Designing a minibinder against a bacterial ArsR family regulator

The target was a bacterial transcriptional regulator of the ArsR family, possibly a single domain of it. The site lay mostly on helices near the two ends of its chain, a leucine-rich surface bordered by charged side chains. The binder was a helical protein of 94 residues. Nothing was measured: all structures and effects described here came from a structure prediction model.

Target sequence: MNRLIVLKALSNKNRLQILEWLKEPSKHFTSSHCDVSTDGVCVGLIEQKIGLSQSTVSQYLLQLQQAGLIIMERRGQWTYYKLNKPFISDFMDQLKNAL

Starting binder: NKAKRKARKAFNSFKRDARNDPEFAKFGEFIEIFILVAQVEINKLDEYDLDDDDLDDDFDDDDDFGGGEPTPIERLARLTIKIYKKTEKIEKKL

The predicted pose of the binder on its target:
């Protein structure tokens, strides 16, 4: 487990905001062609809500995915993101056990 | 050990400031990760025989938070990463 990569991924207010939205996707996003709670949130919805450039959002999502904090799934030409809850739970449990 | 006390004093101060920040309520669950990591690494320092030079109080560094005055949450994050890097470096020597 690479704790430094996780810490660095969390060290940006915009990346934290994306993570908070992905905790309750149906509260923050609506999609006419998928259930955001089960299928994830497409990148376009994140771009629209956060108001940053596509390249910046893509870079943030890559950083979060490389840290293991979110799961990326491609279906056709669409890319969907959801919170990696099992990873985050395990990471927190390992830290609590190391206390 | 004076270095261990310095790290714990800085952490307790930054943790308190971050928890009083209105933004903590927005990001509290993820900010707790920084708190947990810092606590784990500071506990390791309690077990090590460290020189005072190992944990200097200069925590200025380059990061990707951007310019301007760092928020309490940013300061906590920077401190946590510094402590983690120092304990990782010490562990590689052991």
């Amino acid at each position: 487990m690479n704790r430094l990569i996780v810490l660095k991924a969390l060290s940006n207010k915009n990346r934290l905001q994306i993570l908070e939205w992905l905790k309750e996707p149906s509260k923050h996003f609506t999609s006419s062609h998928c259930d955001v709670s089960t299928d994830g949130v497409c990148v376009g919805l994140i771009e629209q809500k956060i108001g940053l450039s596509q390249s910046t959002v893509s870079q943030y999502l890559l950083q979060l995915q490389q840290a293991g904090l979110i799961i990326m799934e491609r279906r056709g030409q669409w890319t969907y993101y959801k919170l990696n809850k099992p990873f985050i739970s395990d990471f927190m449990d390992q830290l609590k056990n190391a206390l | 050990n004076k270095a261990k006390r310095k790290a714990r004093k800085a952490f307790n101060s930054f943790k308190r400031d971050a928890r009083n920040d209105p933004e903590f309520a927005k990001f509290g669950e993820f900010i707790e990760i920084f708190i947990l990591v810092a606590q784990v690494e500071i506990n390791k320092l309690d077990e090590y025989d460290l020189d005072d030079d190992d944990l200097d109080d200069d925590f200025d560094d380059d990061d990707d938070f951007g310019g301007g005055e760092p928020t309490p949450i940013e300061r906590l994050a920077r401190l946590t990463i510094k402590i983690y890097k120092k304990t990782e470096k010490i562990e590689k020597k052991l």

Each mutant was made from the best design so far and compared with it. Changed residues always belong to the binder, and the residues they touch belong to the target.

The first mutant had aspartate in place of Glu23, tryptophan in place of Phe30 and isoleucine in place of Val40, all on helix 2. Glu23 had paired with Lys13, Phe30 had lain against Leu10, Leu16, Leu19, Glu20 and Lys23, and Val40 against Leu95, Ala98 and Leu99. The set was computed to be favorable and was carried forward. Asp23 kept the salt bridge and Ile40 the same neighbors, while Trp30 also reached Ile88 and hydrogen-bonded to Glu20. A larger ring with a donor NH plausibly suits this greasy patch with an acidic rim, though no change was isolated.

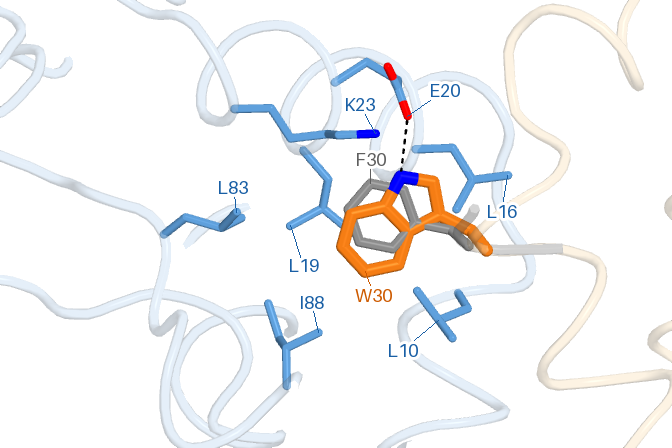
Tryptophan in place of Phe30 near target Leu10, Leu16, Leu19, Glu20, Lys23 and Ile88, with the old side chain gray, the new one orange and target residues blue. These views use one predicted model apiece and draw its polar contacts as dashes; the text follows the consensus of the predictions, so the two can differ.

Next came leucine in place of both Phe34 and Gln39, with tyrosine in place of Lys85 on helix 3. Phe34 had covered Leu7, Leu10 and Ser11, Gln39 had touched Leu99, and Lys85 had rested on Leu4 near Lys8. By the model, this mutant was less likely to bind. Leu39 stayed on Leu99 and Tyr85 hydrogen-bonded to Lys8, but Leu34 reached only Leu10, perhaps underfilling the ring's space.

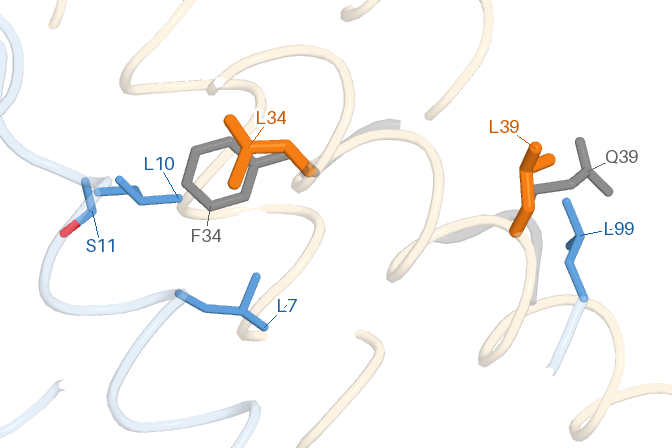
Leucine in place of Phe34 and Gln39, with target Leu7, Leu10, Ser11 and Leu99.

Glutamine in place of Glu41, which grazed Arg3, was paired with methionine in place of Tyr84, which lay on Arg3, Leu4 and Leu7. The pair was computed to be unfavorable. Gln41 still only grazed Arg3 and Met84 lost Leu7, so thinner packing may have contributed.

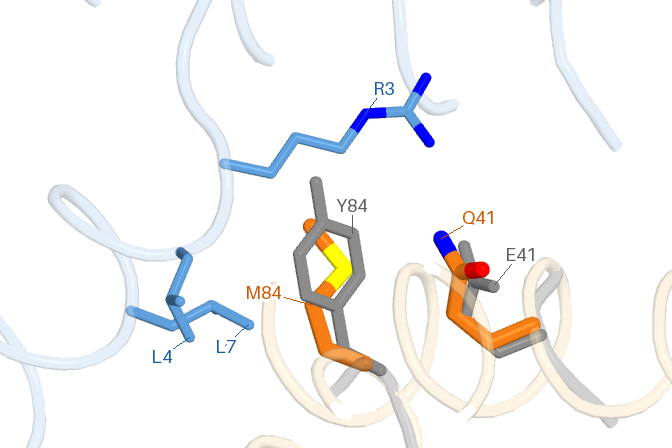
Methionine in place of Tyr84 and glutamine in place of Glu41, with target Arg3, Leu4 and Leu7.

Phenylalanine in place of Leu79 and leucine in place of Ile83 altered helix 3 positions with no steady target contact. The model rated this mutant more likely to bind, and it became the best design so far. Neither new residue engaged the target, and the binder's loop let go of Asn12, so the contacts did not explain the gain.

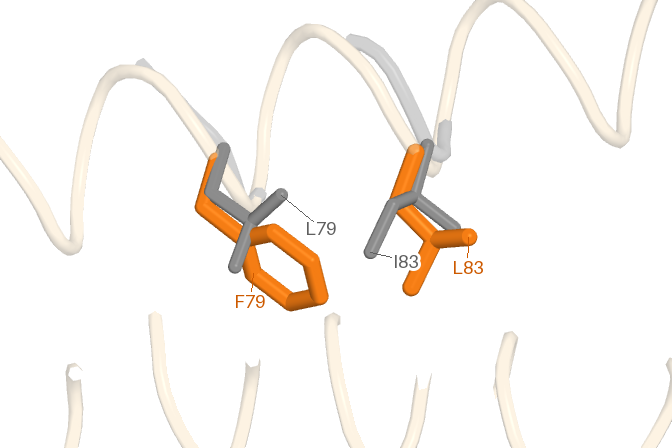
Phenylalanine in place of Leu79 and leucine in place of Ile83, with no target residue close enough to show.

Another mutant combined methionine in place of Phe27, tryptophan in place of Glu29 and methionine in place of Tyr84. Phe27 had spanned Lys13, Leu16, Gln17 and Glu20, Glu29 had paired with Lys23 near Glu20, and Tyr84 had covered Arg3, Leu4 and Leu7. The combination was computed to be strongly unfavorable. Met27 lost Gln17 and Glu20, Trp29 traded the salt bridge for packing on Ile88 and Met92, and Met84 kept its neighbors. Losing two aromatic rings may have cost more than the new one supplied.

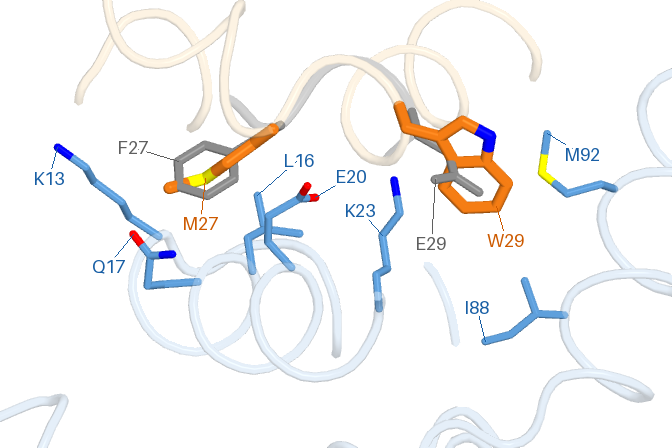
Methionine in place of Phe27 and tryptophan in place of Glu29, with target Lys13, Leu16, Gln17, Glu20, Lys23, Ile88 and Met92.

Methionine in place of Phe27 returned, with phenylalanine in place of Tyr84, at the same patches around Leu16 and Leu4. This mutant was less likely to bind, by the model. Phe84 kept the tyrosine's contacts, but Met27 left Lys13 and the binder's Asp23 lost its salt bridge there. A flexible chain may support that lysine less well than a ring.

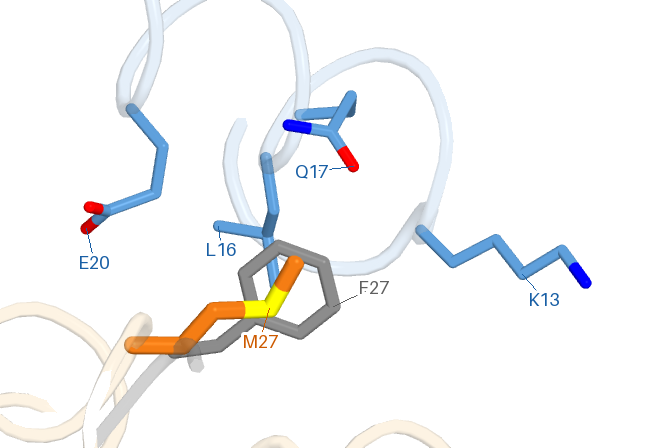
Methionine in place of Phe27, with target Lys13, Leu16, Gln17 and Glu20.

Threonine in place of Ile33 and tyrosine in place of Phe34 changed residues that had touched Leu10, Phe91 and Met92, and Leu7, Leu10 and Ser11, respectively. The computed effect was unfavorable. Thr33 lost Met92, while Tyr34 hydrogen-bonded to the backbone of Leu7, Leu10 and Ser11. Those bonds may not have repaid the cost of taking hydroxyl groups out of water.

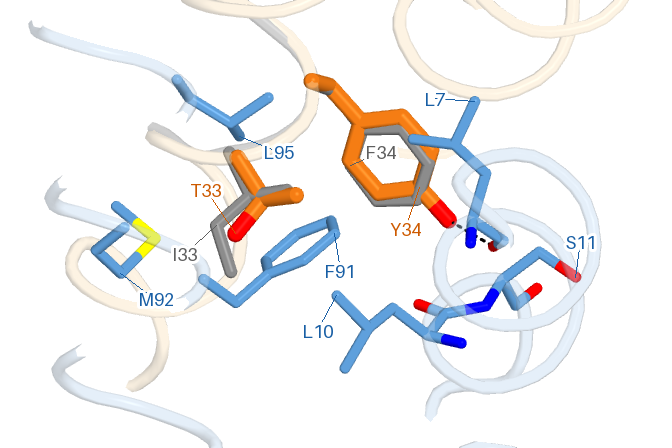
Threonine in place of Ile33 and tyrosine in place of Phe34, with target Leu7, Leu10, Ser11, Phe91 and Met92.

Histidine in place of Lys26, which brushed Gln17 and Glu20, came with tryptophan in place of Ile81, which sat on Leu7 and Lys8. The computed effect was about neutral, and neither was kept. The binder shifted, Trp81 moved onto Ser11, and the binder's Glu32 paired with Lys96. These gains may have offset contacts lost at Lys13 and Leu16.

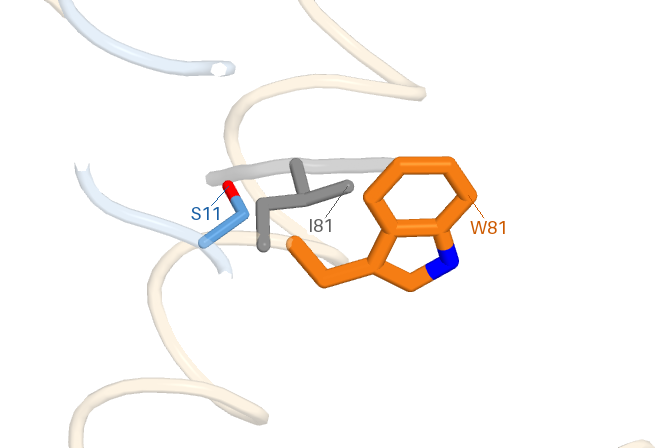
Tryptophan in place of Ile81 beside target Ser11, with the old binder laid onto the new pose.

The next mutant had lysine in place of Phe27, leucine in place of Ala77 and methionine in place of Ile81. The old residues had touched the Lys13 to Glu20 stretch, Ser11, and Leu7 and Lys8, respectively. It was computed to be unfavorable. Met81 kept its neighbors, but Leu77 only skimmed Leu10 and Ser11, and Lys27 held just Leu16. The salt bridge to Lys13 also went, again suggesting a role for the ring.

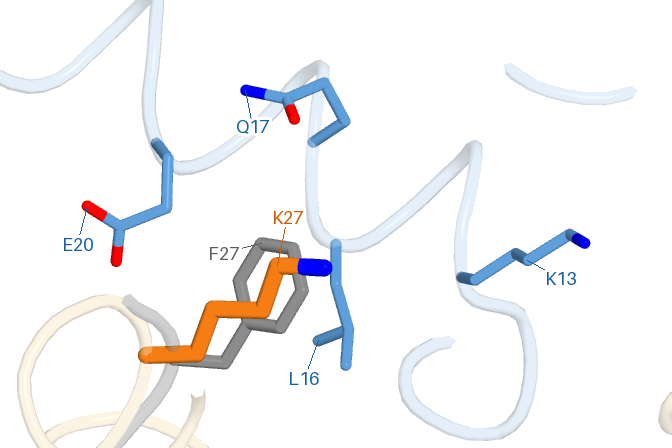
Lysine in place of Phe27, with target Lys13, Leu16, Gln17 and Glu20.

Glutamine in place of Lys26 and lysine in place of Glu41 changed light contacts with Gln17, Glu20 and Arg3, while valine in place of Ile40 altered the residue on Leu95, Ala98 and Leu99. The model found this mutant less likely to bind. Gln26 hydrogen-bonded to Gln17, Val40 retained only Leu99, and Lys41 made no steady contact. Added positive charge near Arg3 was one possible cost.

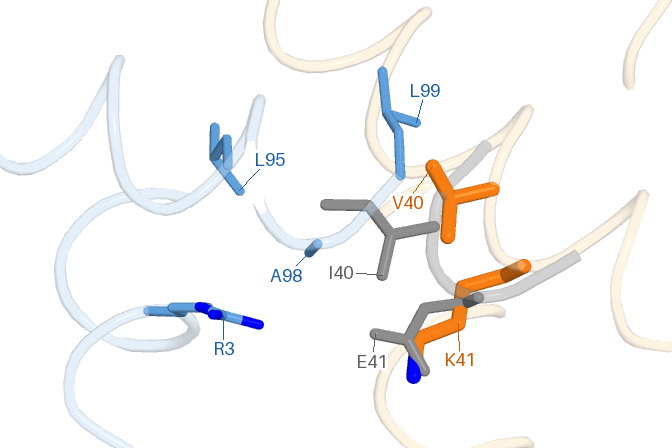
Valine in place of Ile40 and lysine in place of Glu41, with target Arg3, Leu95, Ala98 and Leu99.

Phenylalanine in place of Ile40, tyrosine in place of Glu41 and asparagine in place of Tyr84 reworked the contacts around Leu95, Arg3 and Leu4. Together they were computed to be unfavorable. Tyr41 hydrogen-bonded to Arg3, but Phe40 left Leu95 and Leu99 for Arg3, keeping Ala98, and Asn84 touched only Leu7. Poorer coverage of the leucines probably outweighed the new bond.

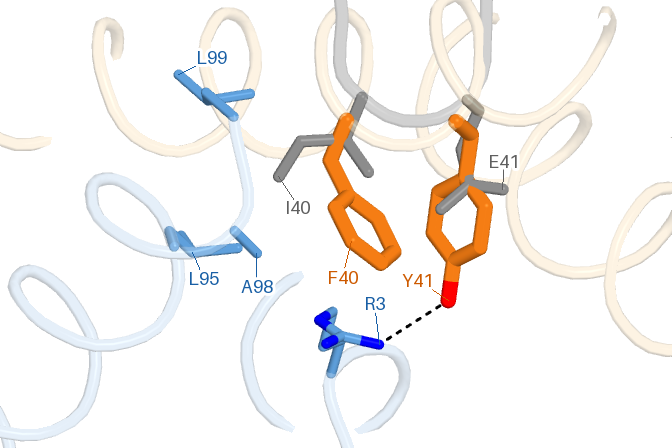
Phenylalanine in place of Ile40 and tyrosine in place of Glu41, with target Arg3, Leu95, Ala98 and Leu99.

Phenylalanine in place of Glu29, the partner of Lys23, was tried with arginine in place of Lys93, which had no steady contact. The mutant was about as likely to bind, by the model, and was set aside. Arg93 stayed clear, and Phe29 settled on Ile88 and Met92, apparently a fair exchange for the salt bridge.

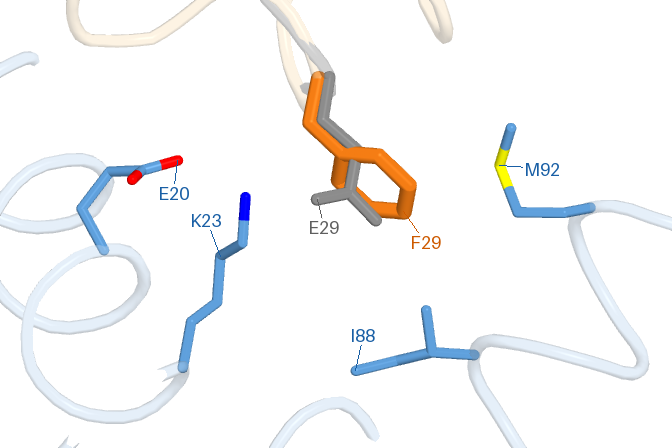
Phenylalanine in place of Glu29, with target Glu20, Lys23, Ile88 and Met92.

Aspartate in place of Glu29 and valine in place of Ile40 shortened the residues facing Lys23 and the Leu95 to Leu99 patch. The pair was computed to be roughly neutral and was not kept. Asp29 preserved the salt bridge and Val40 lost Leu95, suggesting that isoleucine's extra carbon mattered little.

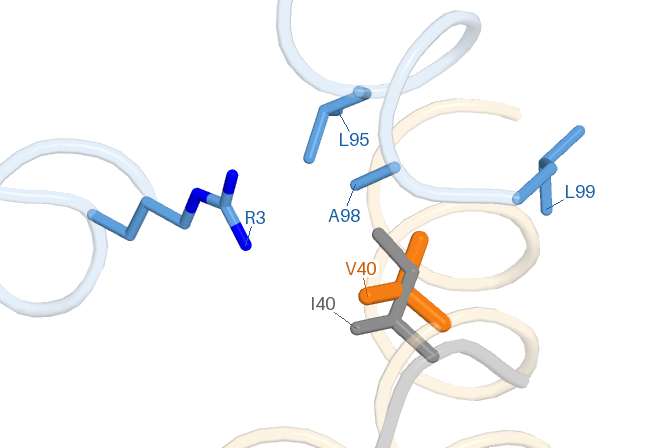
Valine in place of Ile40, with target Arg3, Leu95, Ala98 and Leu99.

Leucine in place of Phe27 and tyrosine in place of Phe34 changed the rings over Leu16 and Leu7, alongside isoleucine in place of Asp64, a loop residue without steady contact. By the model, the result was less likely to bind. Leu27 lost Lys13 and Gln17, Tyr34 again bonded to the target backbone, and Ile64 stayed clear. Either ring change could have been responsible.

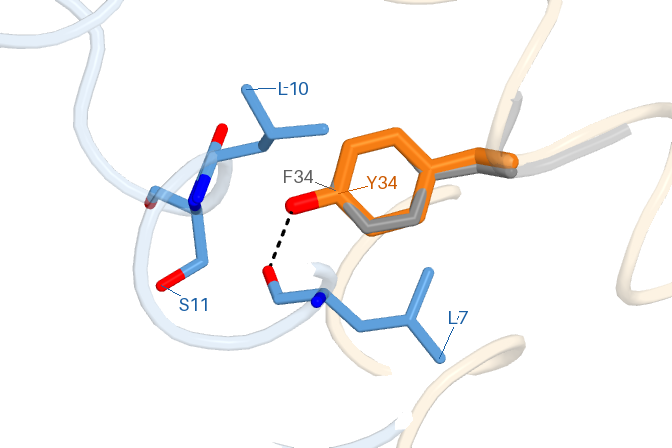
Tyrosine in place of Phe34, with target Leu7, Leu10 and Ser11.

Tyrosine in place of both Phe34 and the loop's Phe65 came with valine in place of Ile81. Both phenylalanines had touched Ser11, and Ile81 had touched Leu7 and Lys8. This set was computed to be unfavorable. Tyr34 bonded to the backbone of Leu7 and Ser11, Tyr65 disengaged, and Val81 lost Lys8. The hydroxyl at 34 again seemed a poor bargain, though it was never tested alone.

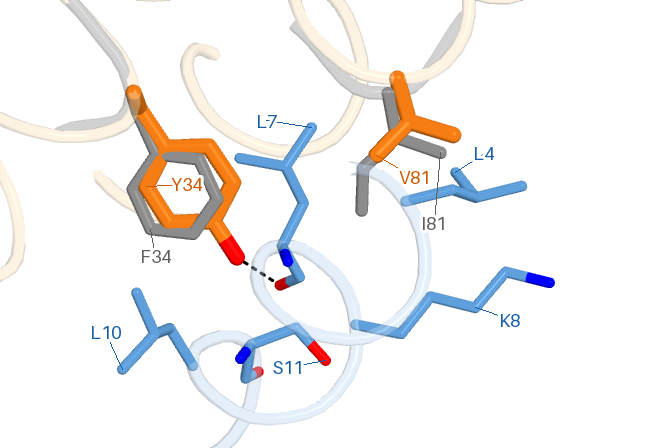
Tyrosine in place of Phe34 and valine in place of Ile81, with target Leu4, Leu7, Lys8, Leu10 and Ser11.

Phenylalanine in place of Glu29, which paired with Lys23, was then combined with alanine in place of Glu41, at the fringe of Arg3. The computed effect was about neutral, so neither was retained. Phe29 again found Ile88 and Met92, and Ala41 had no steady contact, implying that neither glutamate was essential.

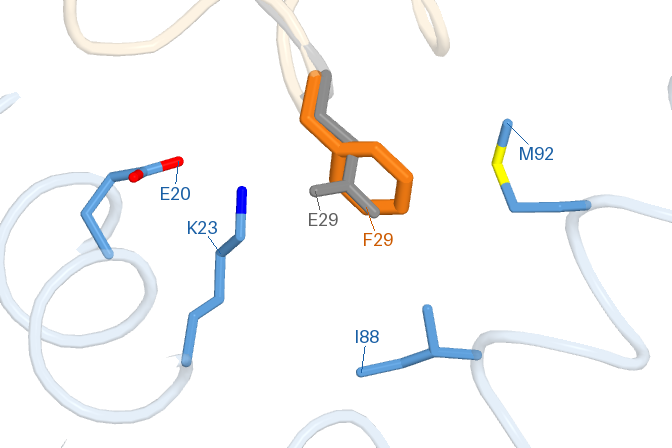
Phenylalanine in place of Glu29, with target Glu20, Lys23, Ile88 and Met92.

Asparagine in place of Phe14 on helix 1 and proline in place of Gly67 in the loop, both without steady contacts, accompanied glutamine in place of Ala77, which touched Ser11. The model made this mutant more likely to bind, and it became the best design so far. Gln77 kept Ser11 and hydrogen-bonded to the Leu10 backbone, although some packing on Leu7 and Ser11 was lost elsewhere. The amide may have satisfied an exposed backbone group, but the other two changes, still off the interface, could have helped indirectly.

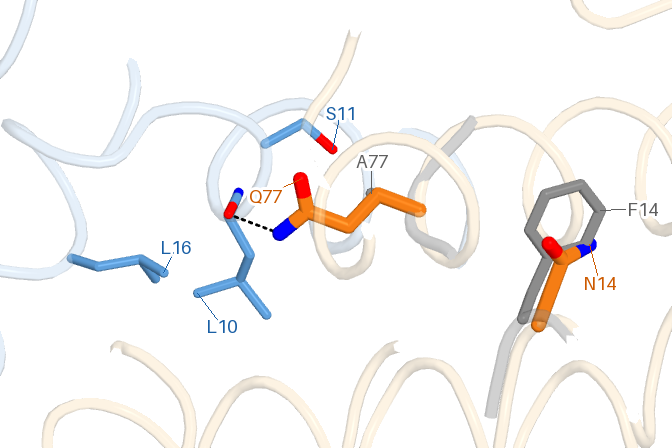
Glutamine in place of Ala77 and asparagine in place of Phe14, with target Leu10, Ser11 and Leu16.

Tyrosine in place of Phe27, glutamine in place of Glu29 and glutamate in place of Lys85 changed residues facing Lys13 to Glu20, Lys23, and Leu4 and Lys8, respectively. They were computed to be about neutral and were not adopted. Tyr27 kept the ring's contacts and hydrogen-bonded to Gln17, Gln29 hydrogen-bonded to Lys23, and Glu85 stayed on Leu4. Removing like-charge pairings with Glu20 and Lys8 brought no evident net gain.

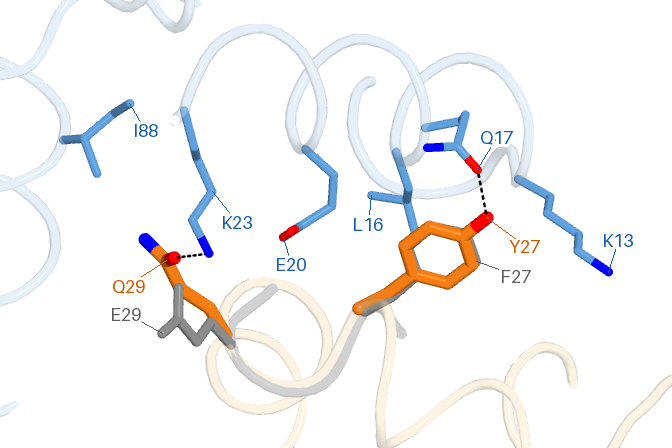
Tyrosine in place of Phe27 and glutamine in place of Glu29, with target Lys13, Leu16, Gln17, Glu20 and Lys23.

Tyrosine in place of Phe27, over Leu16, was also tried with arginine in place of Trp30, which stretched from Leu10 to Ile88, and tryptophan in place of Asn43, which grazed Leu99. This mutant was far less likely to bind, by the model. Tyr27 behaved as before and Trp43 only brushed Ala98. Arg30 lost Ile88 and the Glu20 hydrogen bond and put positive charge among leucines near Lys23, making it the likeliest cause.

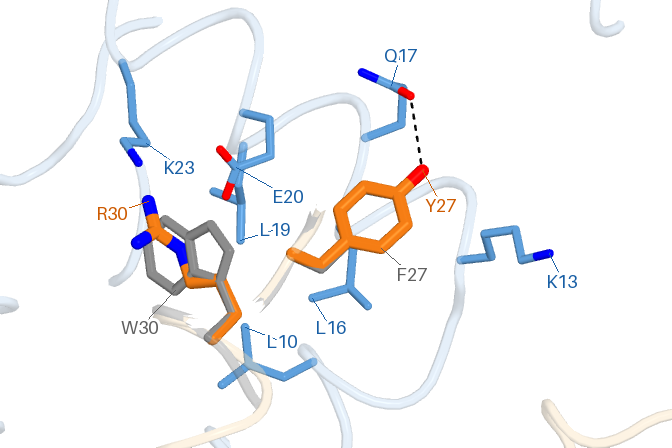
Arginine in place of Trp30 and tyrosine in place of Phe27, with target Leu10, Lys13, Leu16, Gln17, Leu19, Glu20 and Lys23.

The best design overall carried Asn14, Asp23, Trp30, Ile40, Pro67, Gln77, Phe79 and Leu83. By the model, it was far more likely to bind than the starting design, and its interface was predicted with confidence.

Final binder: NKAKRKARKAFNSNKRDARNDPDFAKFGEWIEIFILVAQIEINKLDEYDLDDDDLDDDFDDDDDFGPGEPTPIERLQRFTIKLYKKTEKIEKKL

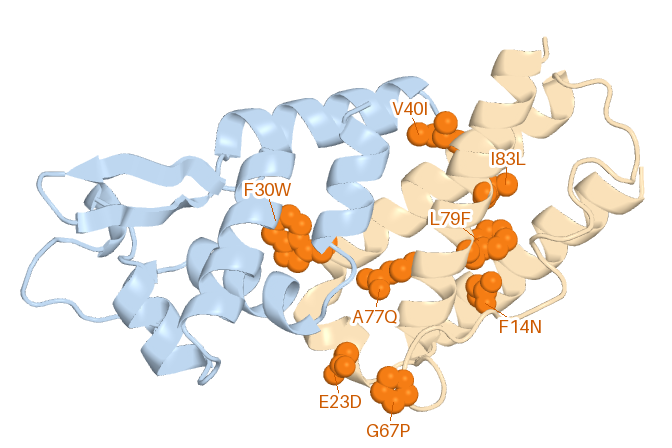
The final complex, with the target pale blue, the binder pale orange and side chains that differ from the start as orange spheres.

The predictions favored a hydrophobic face on binder helix 2, although changes always came in groups, so individual preferences remain inferences. That face had tryptophan at 30 among the target's leucines and Glu20, phenylalanine or tyrosine at 27 over Lys13 to Glu20, and phenylalanine at 34 on Leu7 and Leu10. Aliphatic residues at 33, 36, 37 and 40 covered the target's Leu7, Leu10 and Phe91 to Leu99 region. On helix 3, the favored design had glutamine at 77 bonding to the target backbone, isoleucine at 81 on Leu7 and tyrosine at 84 on Arg3 and Leu4. An acid at 23 paired with target Lys13, while position 29 tolerated acidic, amide or phenylalanine side chains. The predictions argued against arginine at 30, nonaromatic residues at 27, leucine or tyrosine at 34, threonine at 33, phenylalanine at 40 and replacing Tyr84. Extra hydrogen bonds did not reliably make up for lost packing.